# Reshaping a minibinder against a SnoaL-like protein

The surface we are looking at centred on a helix of a bacterial SnoaL-like domain-containing protein and spread onto neighbouring loops. A 79-residue minibinder covered it, mainly with its second and third helices. Every structure and binding effect here was computed, and none was measured.

The target: MKRKEFIRQLLRCVDARDAGTFLAFLSNDVTFRFGNSEAVRGKAEVHTVVDLFFQSIRSLRHDILEQWEQGDASICHGLVTYTRVDSSTLTVPFANIFNFKDELISEYYIFADVSELHKAPQLAHPTK

The starting binder: SEEERRNFRAVAEIERGLDGVAADLADPSSDLDDIQEARVDLFRAIMALPDTPLMNPARERNMRRLIPLARQLRARFAQ

Each trial mutated the best binder so far, which I'll call the parent. Residues belong to the binder unless I assign them to the target.

## Trial 1: N7Q

We began in the first helix, where N7 had no lasting contact with the target. Against the parent, N7Q won on predicted affinity by a wide margin and was carried forward.

Q7 made no steady contact either. Elsewhere, V40 gained contact with target S56 and R44 hydrogen-bonded to the backbone of target Q55, while Q36 lost its bond to that glutamine and A45 left target P121. Glutamine suits helices better than asparagine, so the benefit may have been indirect.

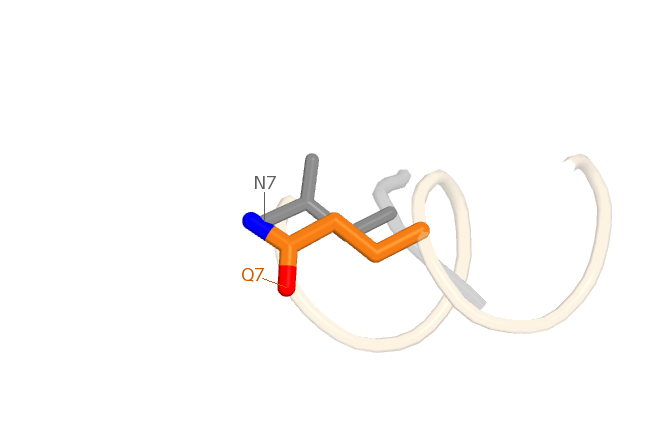
N7Q, with no target residue near enough to draw; close-ups show old side chains in gray, new ones in orange and target residues in blue. Dashes in these pictures mark polar contacts in a single prediction; the discussion ignores those that don't recur across predictions.

## Trial 2: M55G

M55, in the third helix, also lacked a steady target contact. In the model, M55G seemed to hurt binding badly, and no reliable bound arrangement emerged. Glycine's flexibility, or the loss of methionine's bulk, may have unsettled the binder's own fold.

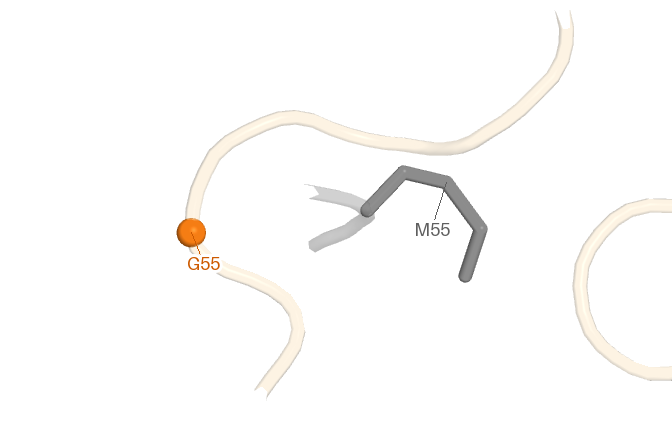
M55G laid onto the parent's pose, with no target residue in drawing range.

## Trial 3: D51N and E60A

The loop residue D51 touched and hydrogen-bonded to target N36, while E60, in the third helix, sat near the like-charged target E38. Incorporating D51N and E60A sharply reduced predicted affinity.

Yet N51 kept the aspartate's contacts, and A60 rested against target E38 without the repulsion. R44 lost its backbone bond to target Q55 and leaned on target H118. I can't assign the loss to either mutation alone.

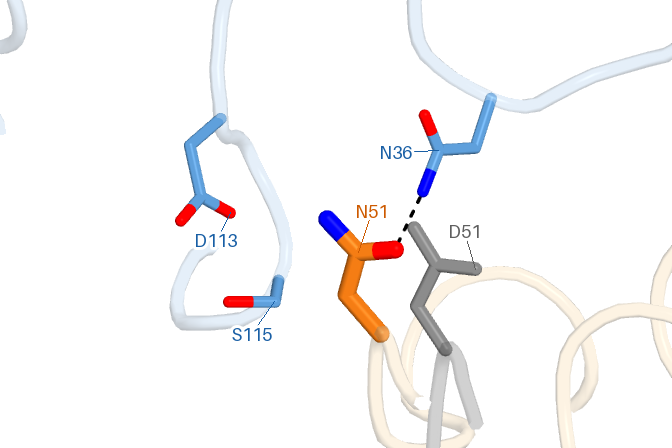
D51N beside target N36, D113 and S115.

## Trial 4: F43L and E60A

F43, in the second helix, nestled against target L52, F53 and S56, and E60 still faced target E38. The binder bearing F43L and E60A was predicted to stick far worse than the parent, and could not be placed with confidence. Leucine may have underfilled the ring's hydrophobic seat, but E60A featured in both losing pairs and remained a suspect.

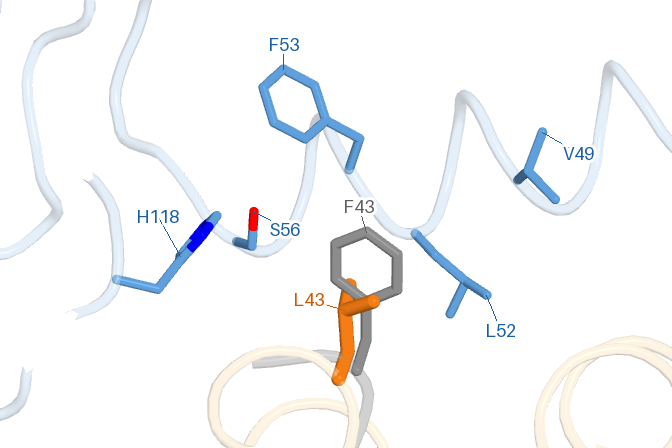
F43L among target V49, L52, F53, S56 and H118.

## Trial 5: R39F

R39, in the second helix, lay against target L52 and hydrogen-bonded to target Q55. The prediction marked R39F as strongly affinity-reducing, with no dependable docking. A rigid, nonpolar ring perhaps fitted poorly at this partly polar spot.

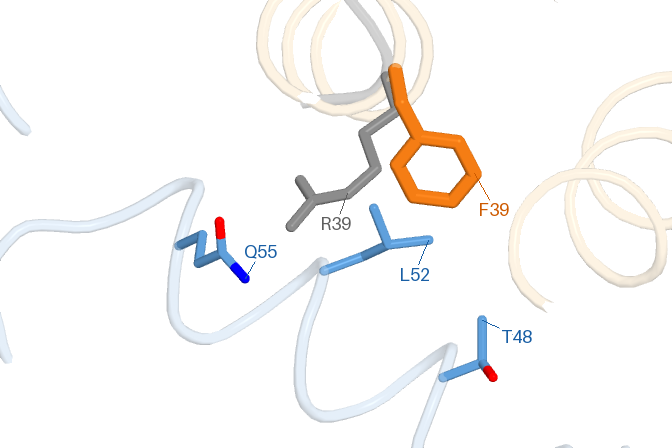
R39F laid onto the parent's pose, near target T48, L52 and Q55.

## Trial 6: R39E

R39E reversed the charge of that same arginine, the neighbour of target L52 and Q55. Against the parent, it won decisively on predicted affinity and became the new parent.

E39 only grazed target L52. Q36, however, settled against target Q55 and regained its hydrogen bond, while R44 traded its bond to that residue's backbone for contact with target H118. So arginine's own contacts were dispensable, and a smaller polar side chain may have left room for Q36 where a ring did not.

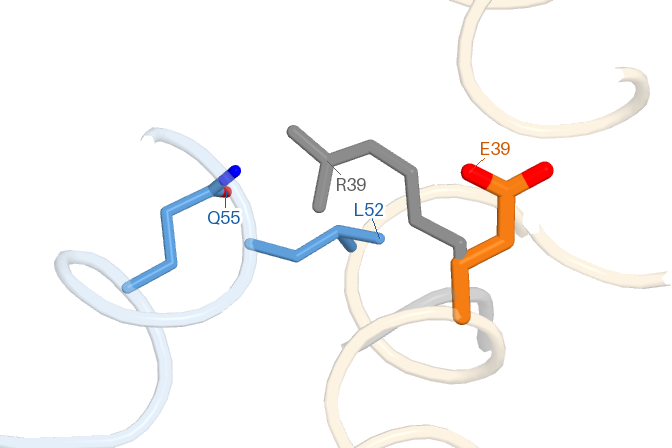
R39E with target L52 and Q55.

## Trial 7: D51E and R74E

Here D51, still bonded to target N36, changed together with R74, a third-helix residue that touched target H47 and T48 and hydrogen-bonded to the latter. D51E with R74E seemed to hurt modelled binding severely.

E51 kept its contacts with target N36. E74 retained only the hydrogen bond to target T48, and A70 lost touch with target L52. This pair alone couldn't tell us which mutation mattered.

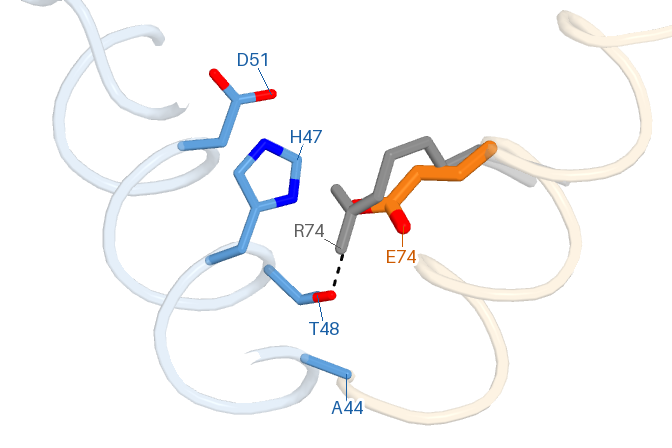
R74E from the double mutant, with target A44, H47, T48 and D51.

## Trial 8: R74E

Now R74E came alone, again replacing the arginine beside target H47 and T48. Incorporating it left predicted affinity about the same, and the parent stayed.

E74 still bonded to target T48, although A70 left target L52 and R71 lost its salt bridge with target E45. The previous loss therefore pointed to D51E, alone or in combination; perhaps glutamate was too long for that loop.

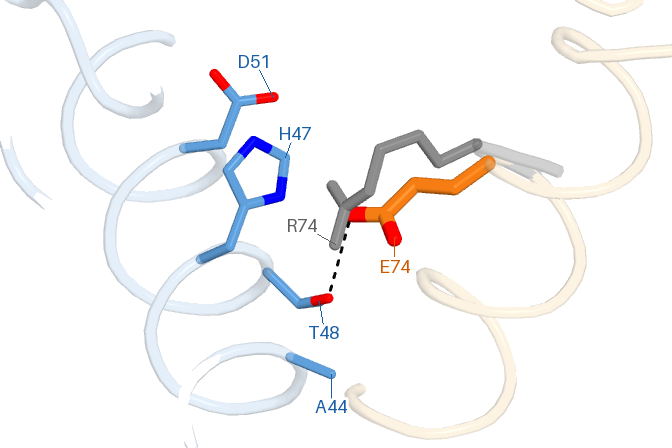
R74E alone, with target A44, H47, T48 and D51.

## Trial 9: R64Y

R64, in the third helix, formed a salt bridge with target E38. The binder bearing R64Y was expected to stick less well than the parent.

Y64 lay against the glutamate, and new hydrogen bonds joined R44 and R74 to the backbones of target Q55 and A44, respectively. Apparently these did not repay the lost charge pairing.

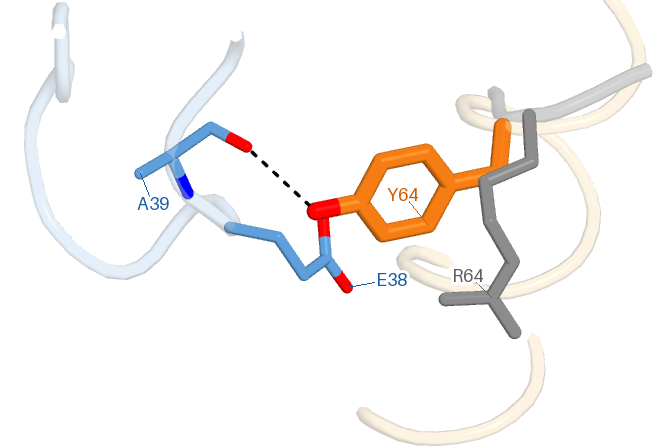
R64Y next to target E38 and A39.

## Trial 10: R64I

R64I put a branched hydrocarbon in place of the same partner of target E38. The computed verdict was affinity-reducing.

I64 hardly reached the glutamate, and Q36 no longer nestled against target Q55. With both neutral replacements losing, the positive charge looked like the useful feature.

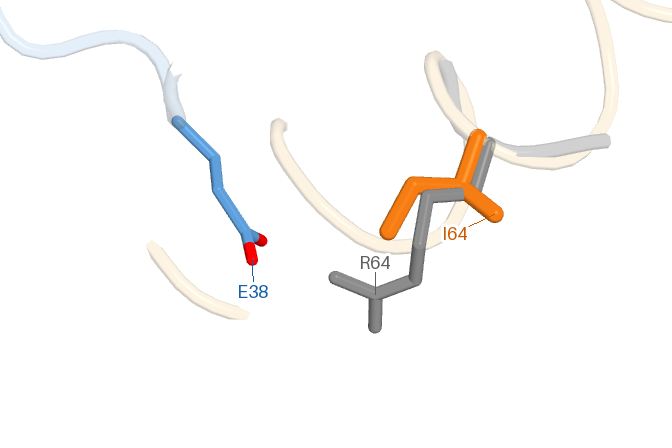
R64I opposite target E38.

## Trial 11: A70F

A70, a small side chain in the third helix, rested on target L52. Against the parent, A70F lost on predicted affinity.

The ring spread across target T48, D51 and L52. R74 gained a hydrogen bond to target H47, while Q36 again loosened against target Q55. The extra bulk may have crowded helices that already fitted closely.

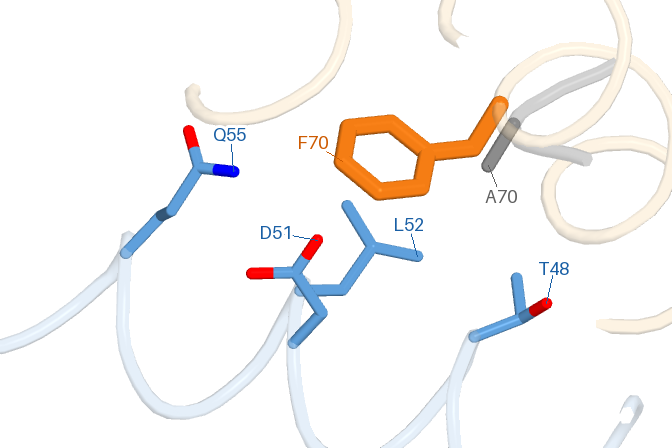
A70F against target T48, D51, L52 and Q55.

## Trial 12: R74F

R74F brought a ring to the position that touched target H47 and hydrogen-bonded to target T48. It seemed to hurt computed binding greatly, and the binder's placement became uncertain. Arginine and glutamate could both bond to that threonine, and phenylalanine could not, which suggested that polarity mattered more than charge.

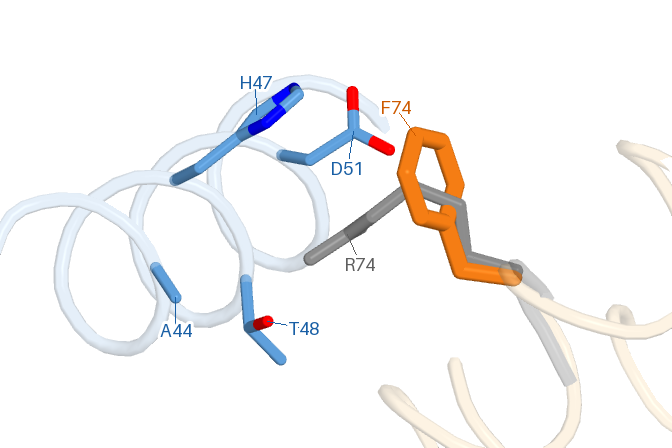
R74F laid onto the parent's pose, near target A44, H47, T48 and D51.

## Trial 13: D51V

Back in the loop, D51V replaced the aspartate bonded to target N36. Incorporating it cut predicted affinity steeply.

V51 still touched the asparagine but lost the hydrogen bond, while R74 gained one to target H47. The missing bond was probably not the whole story, since N51 and E51 had kept it within losing pairs. Aspartate may also have shaped the loop.

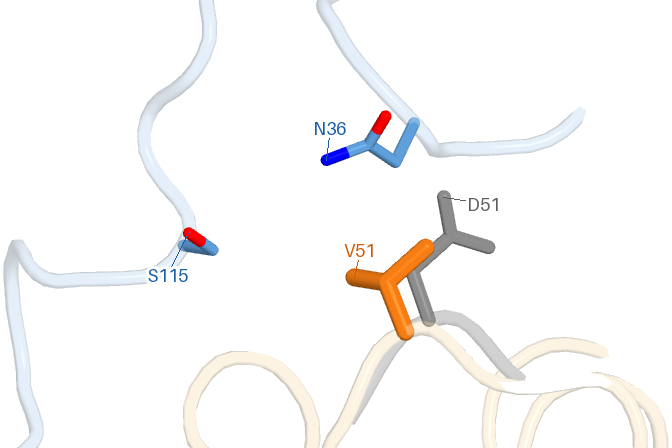
D51V near target N36 and S115.

## Trial 14: P57K and E60D

Both positions lay in the third helix: P57 had no steady target contact, and E60 pressed against the like-charged target E38. The binder bearing P57K and E60D was predicted to stick better than the parent, and replaced it.

K57 made no lasting contact. D60 stayed against target E38, like charge and all, but added a hydrogen bond to its backbone, and R64 drew in against the same residue. Q36 and D51 lay less snugly on target Q55 and N36, respectively. The new bond may have helped, as may removing a helical proline; the two mutations were never separated.

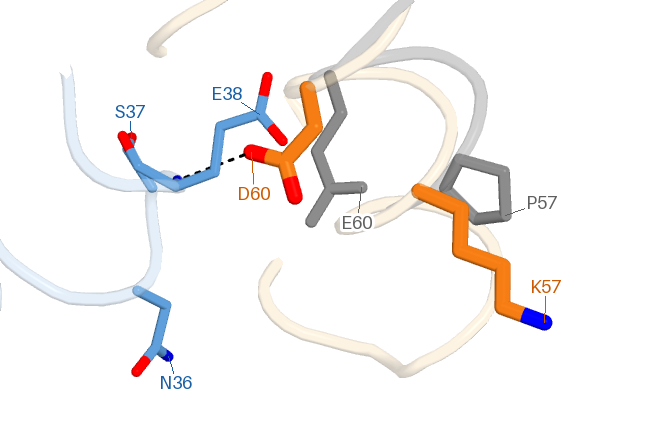
E60D and P57K, with target N36, S37 and E38.

## Trial 15: A70M

A70M offered a long, flexible side chain in place of the alanine on target L52. The prediction classed it as strongly affinity-reducing.

M70 reached target T48 as well as L52, but R64 eased away from target E38 and R74 left target H47. Flexibility apparently did not make the added volume acceptable.

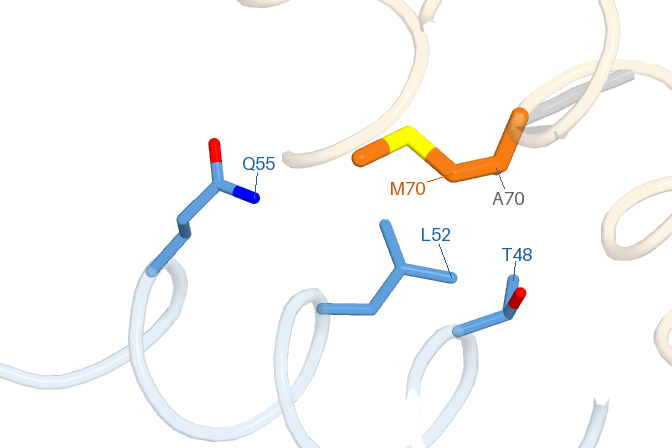
A70M with target T48, L52 and Q55.

## Trial 16: A70L

A70L placed a branched side chain at that same contact with target L52. Against the parent, it lost heavily on predicted affinity.

L70 touched target T48 and L52, but M47 lost target F34, L66 lost target L52, and R74 lost target H47. Each enlargement had added contact locally and cost some elsewhere, as a wedge between the proteins might.

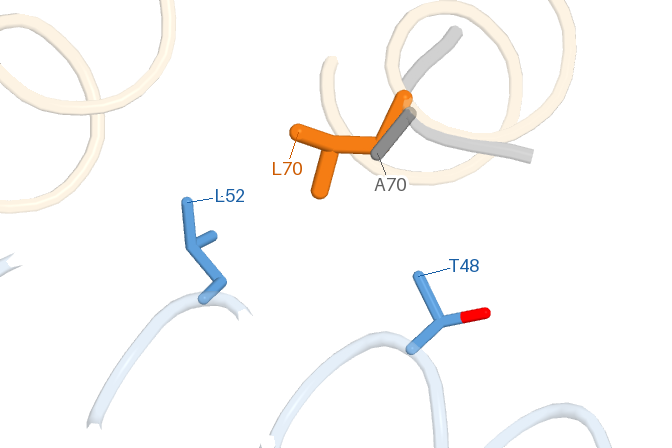
A70L with target T48 and L52.

## Trial 17: R5V and R6Q

R5 and R6, in the first helix, had no persistent target contacts. R5V with R6Q seemed about binding-neutral in the model, so the parent stood. Neither new residue engaged the target, which probably explained the indifference.

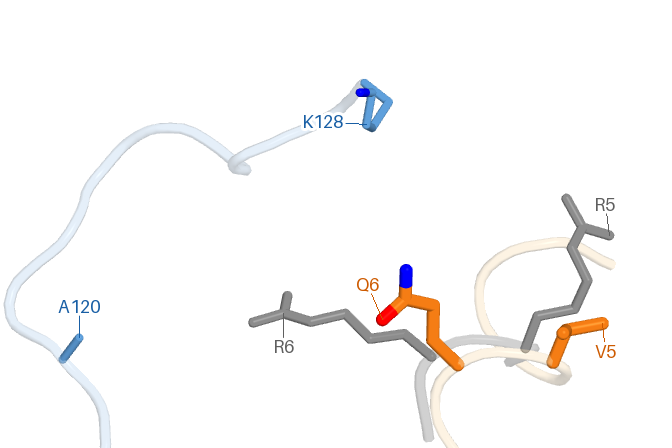
R5V and R6Q, with target A120 and K128.

## What this target wants

The best design carried N7Q, R39E, P57K and E60D. Its interface was modelled confidently, and it was predicted to bind far better than the start.

Its sequence: SEEERRQFRAVAEIERGLDGVAADLADPSSDLDDIQEAEVDLFRAIMALPDTPLMNKARDRNMRRLIPLARQLRARFAQ

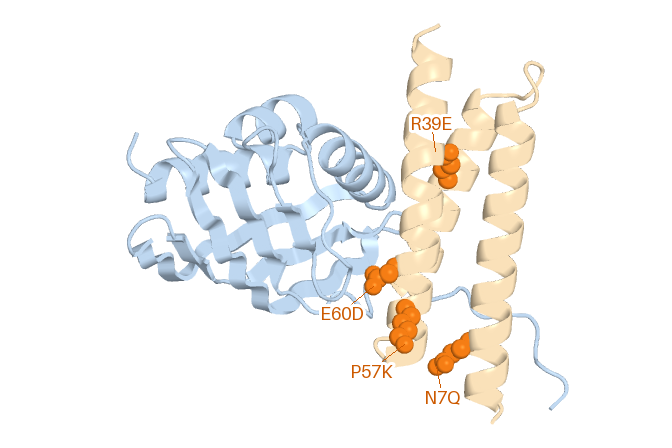
The final complex, with the target pale blue, the binder pale orange and side chains that differ from the start as orange spheres.

The predictions favored a closely fitted hydrophobic centre: F43 against target L52, F53 and S56, L66 and a small A70 on target L52, and I67 on target T48 and V49. V40 covered target Q55 and S56, and M47 reached target F34 and H118. Of these, only alanine 70 was tested in isolation.

Around that centre, they favored polar side chains: glutamate at 39, aspartate at 51 for target N36, a positive residue at 64 for target E38, and a hydrogen-bonding residue at 74 for target T48. D60, introduced with K57, bonded to the backbone of target E38. The untested Q36, R44 and R71 engaged target Q55, S56 and E45, respectively.

The changes to avoid, by these predictions, were bulk at 70, phenylalanine at 39 or 74, neutral replacements at 64, substitutions at 51 and, less certainly, F43L or E60A. Even away from the interface, they favored glutamine at 7 and disfavored glycine at 55, probably because the contacts depended on well-formed helices.